The target is a bacterial DUF4174 domain-containing protein.

Target sequence: MLFKTILVLMVNLISMENINHINDLKWNYRVLVVKNNEEIDLSNKINLFKKEFDERDFIIIYTDGQSSFLNNRTMSNYFTKSVLKKIKNFESSNYLFLIGKDGDLKNSYSSEIQIERIFSDVDKMPMRKFEVLKRIKKKS

Starting nanobody, numbered sequentially rather than by an antibody scheme: EVQLVESGGGLVQAGESLRLSCAASGSGLNIVLMGWYRQPPGKQREGVAAINEYDEKTYAESVKGRFAISKANAKNTVYLQMNSLRPEDTAVYYCKVFSNYRFYWGQGTQVTVSS

Backbone model:
């Protein structure tokens, strides 16, 4: 239905403008927070798996410890602080942080992680199993 | 693909000023953040200043009040005005850009501040 597609696009645009805290993403999205420094560029690695992330309702947030970025836009200082608080320890040796739809930090990973491990971790979650069953029921 | 060209580094005496520039070029640029990092001798890289698509600016505490970041409209160029330079500002300065869901870094320009 064309109206349904238009509504989803409008809600997404409004949602991005109205996102002020990482908890605003709860129950709609899983979140992967990606640390950046000058010598470790994970953006290309993550972008190769855009389809797989989208299928699992991921939002990818990049941060350098001062700013954060979502959907190729700079987020507010308040949002950035909420992200940094959620991952607790920006100084850690881990570079990727998995936050479930319930808003809880589920796992963190080094920069050498195979991205497929993140999908494996998500696919073990009860909410993900429910989502997959719901999708199969709709198609049958 | 984004290419970054840095310029403006050099040797100066303490208390003097320098202006760095970094021009971004490439197809399909949608620049979100432009900024500067530096690597002092024997130390890790550190953030210096950044400016986003809303012209909001951030600075490291060590440079607040001395350095000013700005950008040129429509030229995809970021500037760092460095005033009241100190020997501890000696570093390789790197341009950094976030564009189209990716980070890009320049090759760096040397700034040396003698006492």
């Amino acid at each position: 239905m064309l109206f349904k597609t238009i509504l989803v696009l409008m809600v997404n645009l409004i949602s991005m403008e109205n996102i002020n805290h990482i908890n605003d993403l709860k129950w709609n999205y899983r979140v992967l927070v990606v640390k950046n420094n000058e010598e470790i560029d994970l953006s290309n690695k993550i972008n190769l798996f855009k389809k797989e992330f989208d299928e699992r309702d991921f939002i990818i947030i990049y941060t350098d410890g001062q700013s954060s970025f979502l959907n190729n836009r700079t987020m507010s200082n308040y949002f950035t602080k909420s992200v940094l608080k959620k991952i607790k320890n920006f100084e850690s040796s881990n570079y990727l942080f998995l936050i479930g739809k319930d808003g809880d930090l589920k796992n963190s990973y080094s920069s050498e992680i195979q991205i497929e491990r993140i999908f494996s971790d998500v696919d073990k979650m009860p909410m993900r199993k429910f989502e997959v069953l719901k999708r199969i029921k709709k198609k049958s | 693909e984004v290419q970054l060209v840095e310029s403006g580094g050099g040797l100066v005496q303490a208390g003097e000023s320098l202006r760095l520039s970094c021009a971004a070029s490439g197809s399909g640029l949608n620049i979100v953040l432009m900024g500067w990092y530096r690597q002092p001798p024997g130390k890790q890289r550190e953030g210096v200043a950044a400016i986003n698509e809303y012209d909001e600016k951030t600075y490291a505490e060590s440079v607040k009040g001395r350095f000013a970041i700005s950008k040129a409209n429509a030229k995809n160029t970021v500037y760092l005005q460095m005033n009241s330079l100190r020997p501890e500002d000696t570093a390789v300065y790197y341009c950094k850009v976030f564009s189209n869901y990716r980070f890009y870094w320049g090759q760096g320009t040397q700034v040396t501040v003698s006492s």

All structures and binding outcomes here are computed predictions, not experimental measurements.

## Candidate 1

Owing to the binder mutations valine 32 to leucine in CDR1 and arginine 102 to tyrosine in CDR3, the modelled complex strengthens. Leu32 keeps valine's contacts with target Phe69, Asn72 and Arg73, but not Thr74. Whereas Arg102 hydrogen-bonds to target Asn44, Tyr102 lies along target residues Asn37 to Ile40 and hydrogen-bonds to the backbone of Glu38 and Glu39.

Nearby, the backbones of binder Tyr101 and Phe103 gain hydrogen bonds to target Asn37, while some other contacts lapse. A reseated CDR3 may explain the gain, although neither mutation is tested alone. This candidate becomes the baseline.

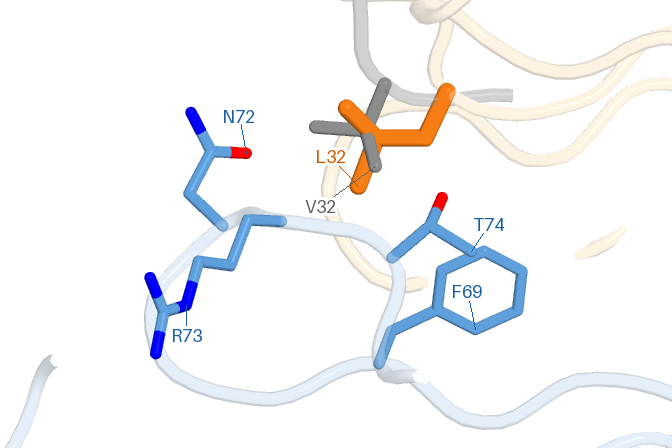
Valine 32 (gray, old) to leucine (orange, new), with target Phe69, Asn72, Arg73 and Thr74 in blue. These views use one predicted model apiece and draw its polar contacts as dashes; the text counts only contacts that most of the models share.

## Candidate 2

Mutating tyrosine 101 to valine and tyrosine 102 to glutamine, both in CDR3, is predicted to make the binder far inferior to the baseline. Beforehand, Tyr101 rests against target Tyr62 and Tyr102 covers target Asn37 to Ile40. The variant cannot be placed reliably, so the loss of aromatic surface is only a possible cause. The baseline stands.

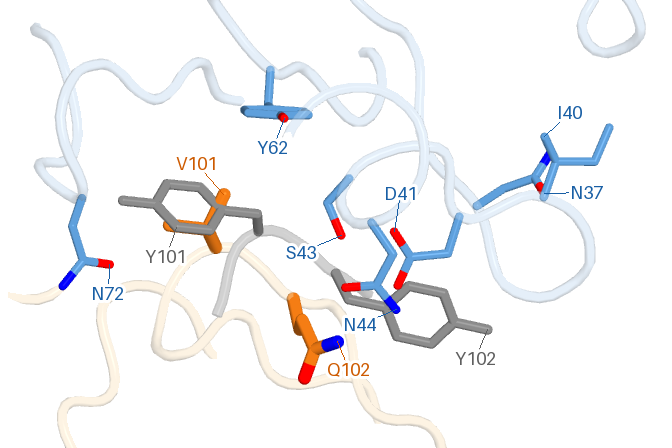
Tyrosine 101 to valine and tyrosine 102 to glutamine, with target residues including Asn37, Ile40 and Tyr62.

## Candidate 3

With serine 99 to tyrosine and tyrosine 101 to asparagine in CDR3, the binder's predicted hold tightens. Position 99 makes no lasting target contact before or after. Asn101, like the tyrosine, touches target Tyr62 and hydrogen-bonds through its backbone to target Asn37, while binder Asn30 loses a hydrogen bond to target Asn72. These contacts do not explain the gain. Both mutations enter the baseline.

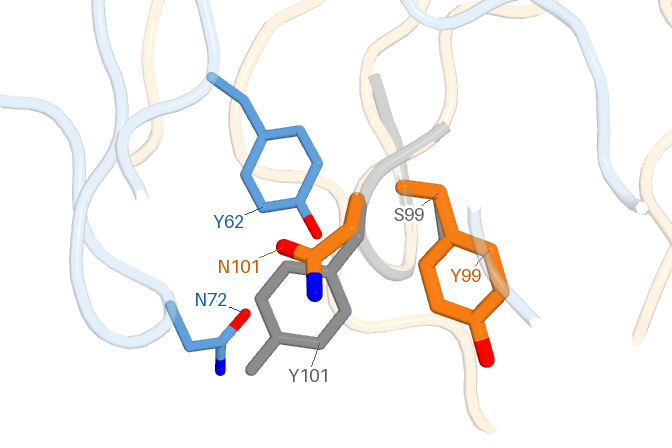
Serine 99 to tyrosine and tyrosine 101 to asparagine, with target Tyr62 and Asn72.

## Candidate 4

The variant with tyrosine 54 to leucine in CDR2 and phenylalanine 103 to tyrosine in CDR3 is expected to bind more loosely than the baseline. Leu54 gives up a glancing contact with target Arg73 and Thr74. Tyr103 adds a hydrogen bond to the backbone of target Asp64 but loses contact with Thr63. The new bond may not repay the cost of burying a hydroxyl, though either mutation could be responsible. Neither is kept.

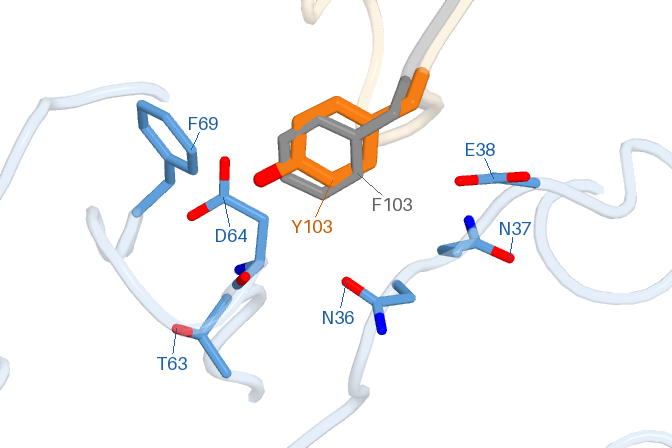
Phenylalanine 103 to tyrosine, with target residues including Thr63, Asp64 and Phe69.

## Candidate 5

Judged against the baseline, the variant with asparagine 52 to isoleucine in CDR2 and tyrosine 102 to asparagine in CDR3 has a far looser predicted hold. In the baseline, Asn52 touches target Thr74 and Tyr102 spans target Asn37 to Ile40. Asparagine may be too short to cover that stretch, but the variant's placement is too uncertain to tell. Both mutations are dropped.

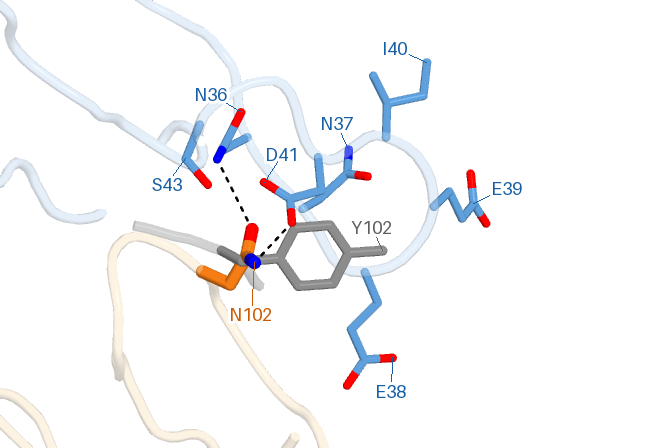
Tyrosine 102 to asparagine, with target Asn36 to Asp41 and Ser43.

## Candidate 6

When introduced into CDR3, lysine 96 to asparagine and asparagine 101 to tyrosine greatly impair predicted binding. No dependable complex emerges. Baseline Lys96 forms a salt bridge with target Asp64, which a neutral asparagine cannot reproduce. Because an earlier baseline accommodates Tyr101 beside target Tyr62, the lost charge is the likelier cause. The baseline is unchanged.

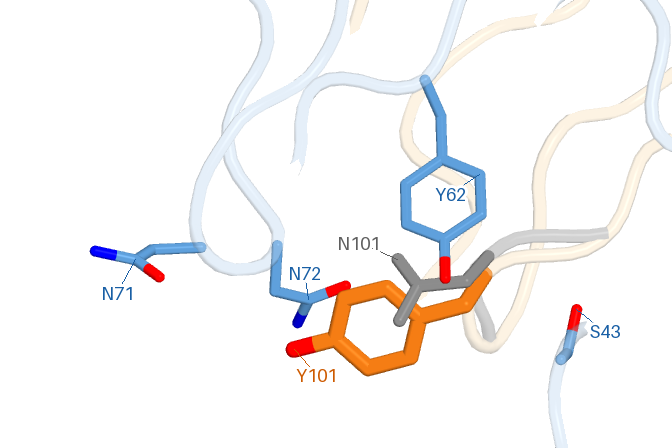
Asparagine 101 to tyrosine, with target Ser43, Tyr62, Asn71 and Asn72.

## Candidate 7

Owing to asparagine 30 to methionine in CDR1 and phenylalanine 98 to leucine in CDR3, the modelled complex weakens sharply. Baseline Asn30 only grazes target Asn72, whereas Phe98 sits against target Tyr62 and Phe69. Leucine may fit these aromatic neighbours less well than a flat ring does, although the new contacts cannot be assigned. Neither mutation is retained.

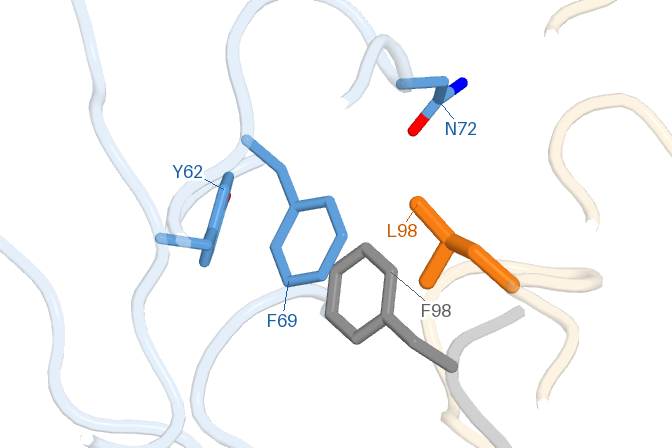
Phenylalanine 98 to leucine, with target Tyr62, Phe69 and Asn72.

## Candidate 8

Mutating asparagine 52 to threonine in CDR2 and asparagine 101 to alanine in CDR3 is predicted to make the binder far inferior to the baseline. Thr52 still touches target Thr74. Ala101 keeps the contacts with target Asn37 and Tyr62, and its backbone adds a hydrogen bond to target Ser43. The contacts leave this large loss unexplained, and the baseline stands.

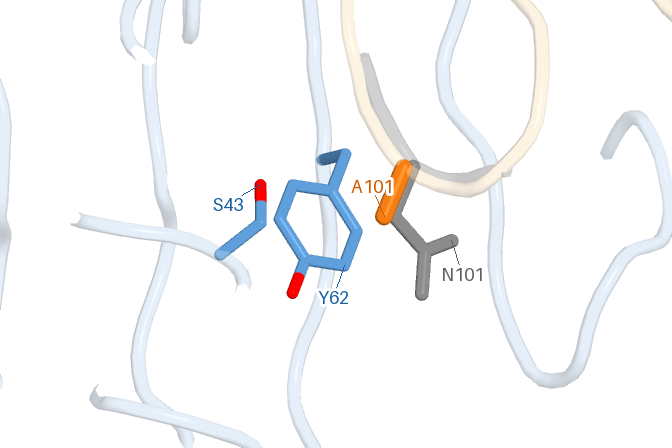
Asparagine 101 to alanine, with target Ser43 and Tyr62.

## Candidate 9

With leucine 33 to arginine in CDR1 and phenylalanine 98 to glutamate in CDR3, the predicted hold loosens greatly. Both original side chains meet target Phe69, and Phe98 also meets target Tyr62. The variant docks differently: Arg33 forms a salt bridge with target Asp57 and contacts Asn28 and Tyr29, while binder Glu98 hydrogen-bonds to target Tyr29. The cost of burying charges against the aromatic patch plausibly drives this move. Both mutations are discarded.

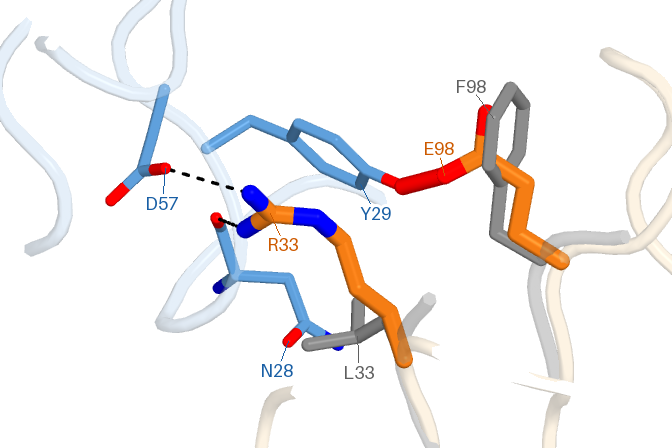
Leucine 33 to arginine and phenylalanine 98 to glutamate, with the old binder overlaid on the new pose beside target Asn28, Tyr29 and Asp57.

## Candidate 10

The variant with lysine 96 to leucine and phenylalanine 103 to glutamine, both in CDR3, is expected to bind far more loosely than the baseline. Its docking is unresolved. The mutations remove both the charge that pairs with target Asp64 and the ring that contacts target Asn36, Asn37, Thr63, Asp64 and Phe69. Either loss could matter, and neither mutation is kept.

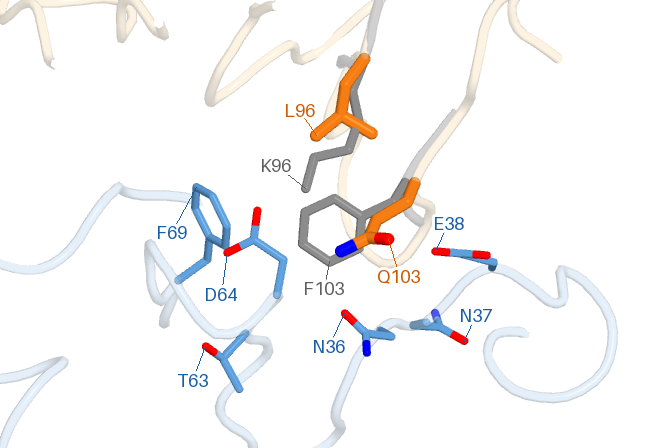
Lysine 96 to leucine and phenylalanine 103 to glutamine, overlaid on the baseline pose with target residues including Asn36, Asp64 and Phe69.

## Candidate 11

Judged against the baseline, the variant with leucine 33 to tyrosine in CDR1 and phenylalanine 103 to tyrosine in CDR3 has a much looser predicted hold. Tyr33 retains contact with target Phe69 and reaches Ser67. Tyr103, however, loses target Asn36 and Thr63, along with the backbone hydrogen bond to Asn37. The two bulkier residues may crowd each other around target Phe69. The baseline is retained.

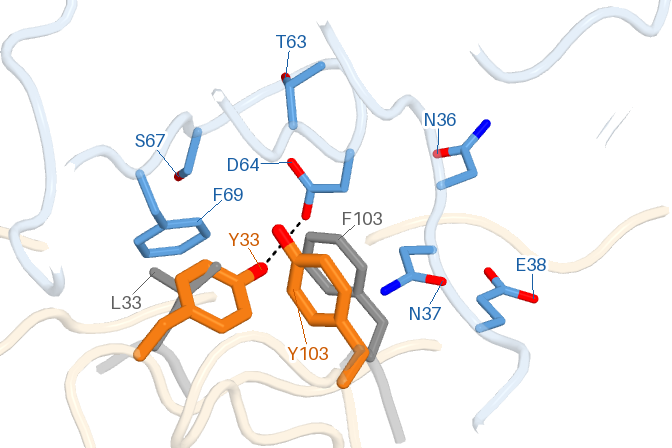
Leucine 33 to tyrosine and phenylalanine 103 to tyrosine, with target residues including Asn37, Ser67 and Phe69.

## Candidate 12

When introduced together, leucine 32 to valine in CDR1 and phenylalanine 103 to leucine in CDR3 severely impair predicted binding. The first restores the shorter starting residue beside target Phe69, Asn72 and Arg73, and the second removes the ring lying among target Asn36, Thr63 and Phe69. Poorer packing is plausible, but no trustworthy structure supports it. Neither mutation is carried forward.

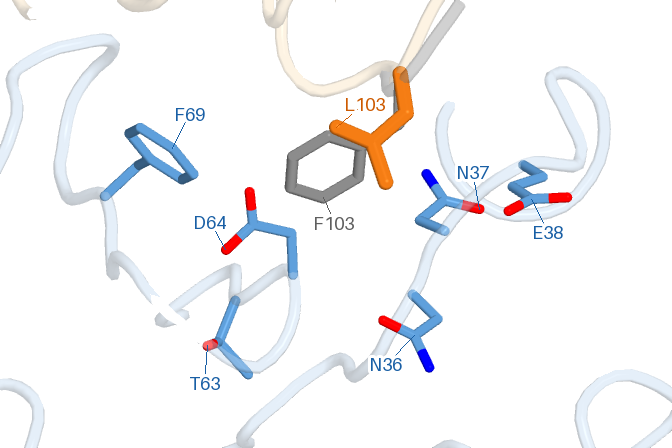
Phenylalanine 103 to leucine, with target residues including Asn36, Thr63 and Phe69.

## Candidate 13

Owing to leucine 33 to glutamine in CDR1 and tyrosine 102 to arginine in CDR3, the modelled complex strengthens. Gln33 preserves the contact with target Phe69 and adds a hydrogen bond to Ser67. Arg102, the starting residue, now lies along target Asn37 to Ile40, though without tyrosine's hydrogen bond to the Glu38 backbone. Binder Trp105 also loses its packing against target Glu38.

The new hydrogen bond and a positive charge near target Glu38 and Glu39 may both help, but their effects are not separated. This candidate becomes the baseline.

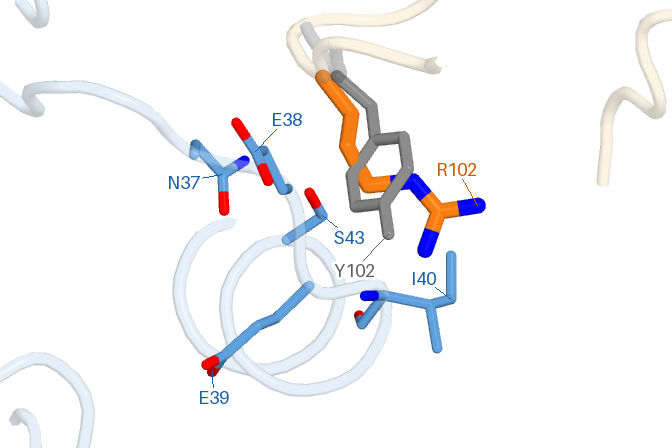
Tyrosine 102 to arginine, with target Asn37 to Ile40 and Ser43.

## Candidate 14

Mutating phenylalanine 98 to glycine and phenylalanine 103 to methionine in CDR3 is predicted to make the binder far inferior to the baseline. Both original rings touch target Phe69, with Phe98 also reaching target Tyr62. Glycine has no side chain and methionine is flexible, so this aromatic cluster probably breaks up, although the variant's geometry is uncertain. The baseline stands.

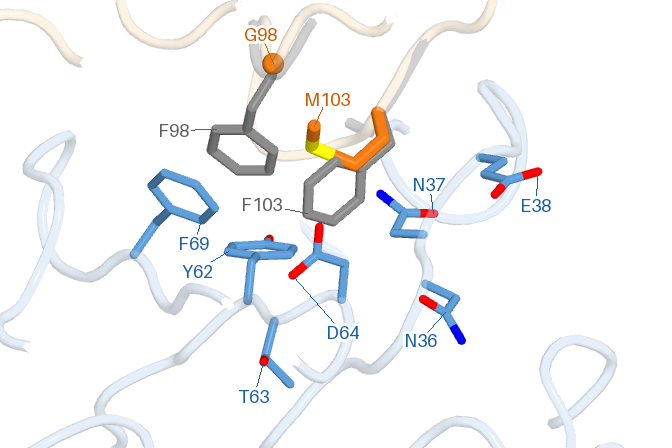
Phenylalanine 98 to glycine and phenylalanine 103 to methionine, overlaid on the baseline pose with target residues including Tyr62, Thr63 and Phe69.

## Candidate 15

With glutamate 53 to histidine in CDR2 and asparagine 101 to arginine in CDR3, the predicted hold loosens greatly. Glu53 hydrogen-bonds to both the backbone and side chain of target Thr74, which His53 merely brushes. Binder Leu32 also loses contact with target Arg73. Since Arg101 keeps the existing contacts and adds a hydrogen bond to target Asn47, the broken Thr74 bonds are the likelier cause. Neither mutation is kept.

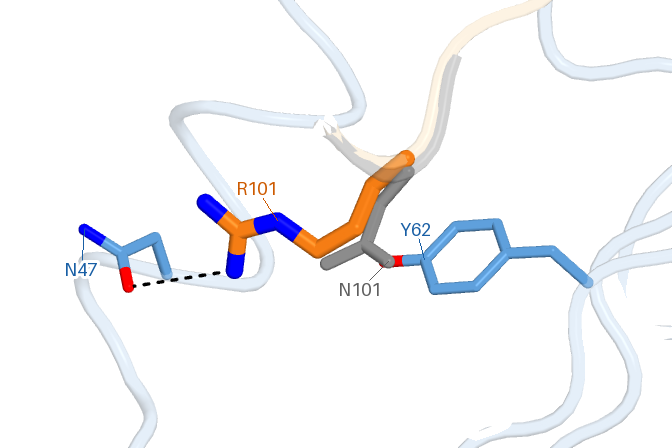
Asparagine 101 to arginine, with target Asn47 and Tyr62.

## Final design and target preferences

Candidate 13 is the best design overall and is predicted to bind far better than the start, with a confidently modelled interface. Its net mutations are valine 32 to leucine, leucine 33 to glutamine, serine 99 to tyrosine and tyrosine 101 to asparagine.

Final sequence: EVQLVESGGGLVQAGESLRLSCAASGSGLNILQMGWYRQPPGKQREGVAAINEYDEKTYAESVKGRFAISKANAKNTVYLQMNSLRPEDTAVYYCKVFYNNRFYWGQGTQVTVSS

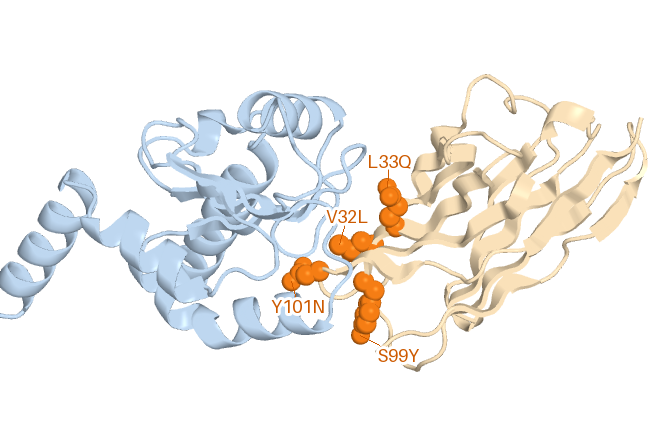
The final complex, with the target pale blue, the binder pale orange and side chains that differ from the start as orange spheres.

Because every candidate pairs two mutations, preferences at single positions are inferences. The predictions favor phenylalanines at binder positions 98 and 103 around target Phe69, flanked by Lys96 pairing with target Asp64 and Glu53 hydrogen-bonding to target Thr74. In CDR1, they favor leucine at 32 and glutamine at 33, which touches target Phe69 while bonding to Ser67. The backbones of binder Asn101 and Phe103 hold target Asn37, and position 102 appears to suit a large residue, arginine or tyrosine, that covers the target's acidic loop.

The predictions disfavor candidates that replace either phenylalanine (even with tyrosine at 103), remove Lys96 or Glu53, put a β-branched residue in place of Asn52, shorten position 102 to an amide, or bring charges against the target's aromatic patch.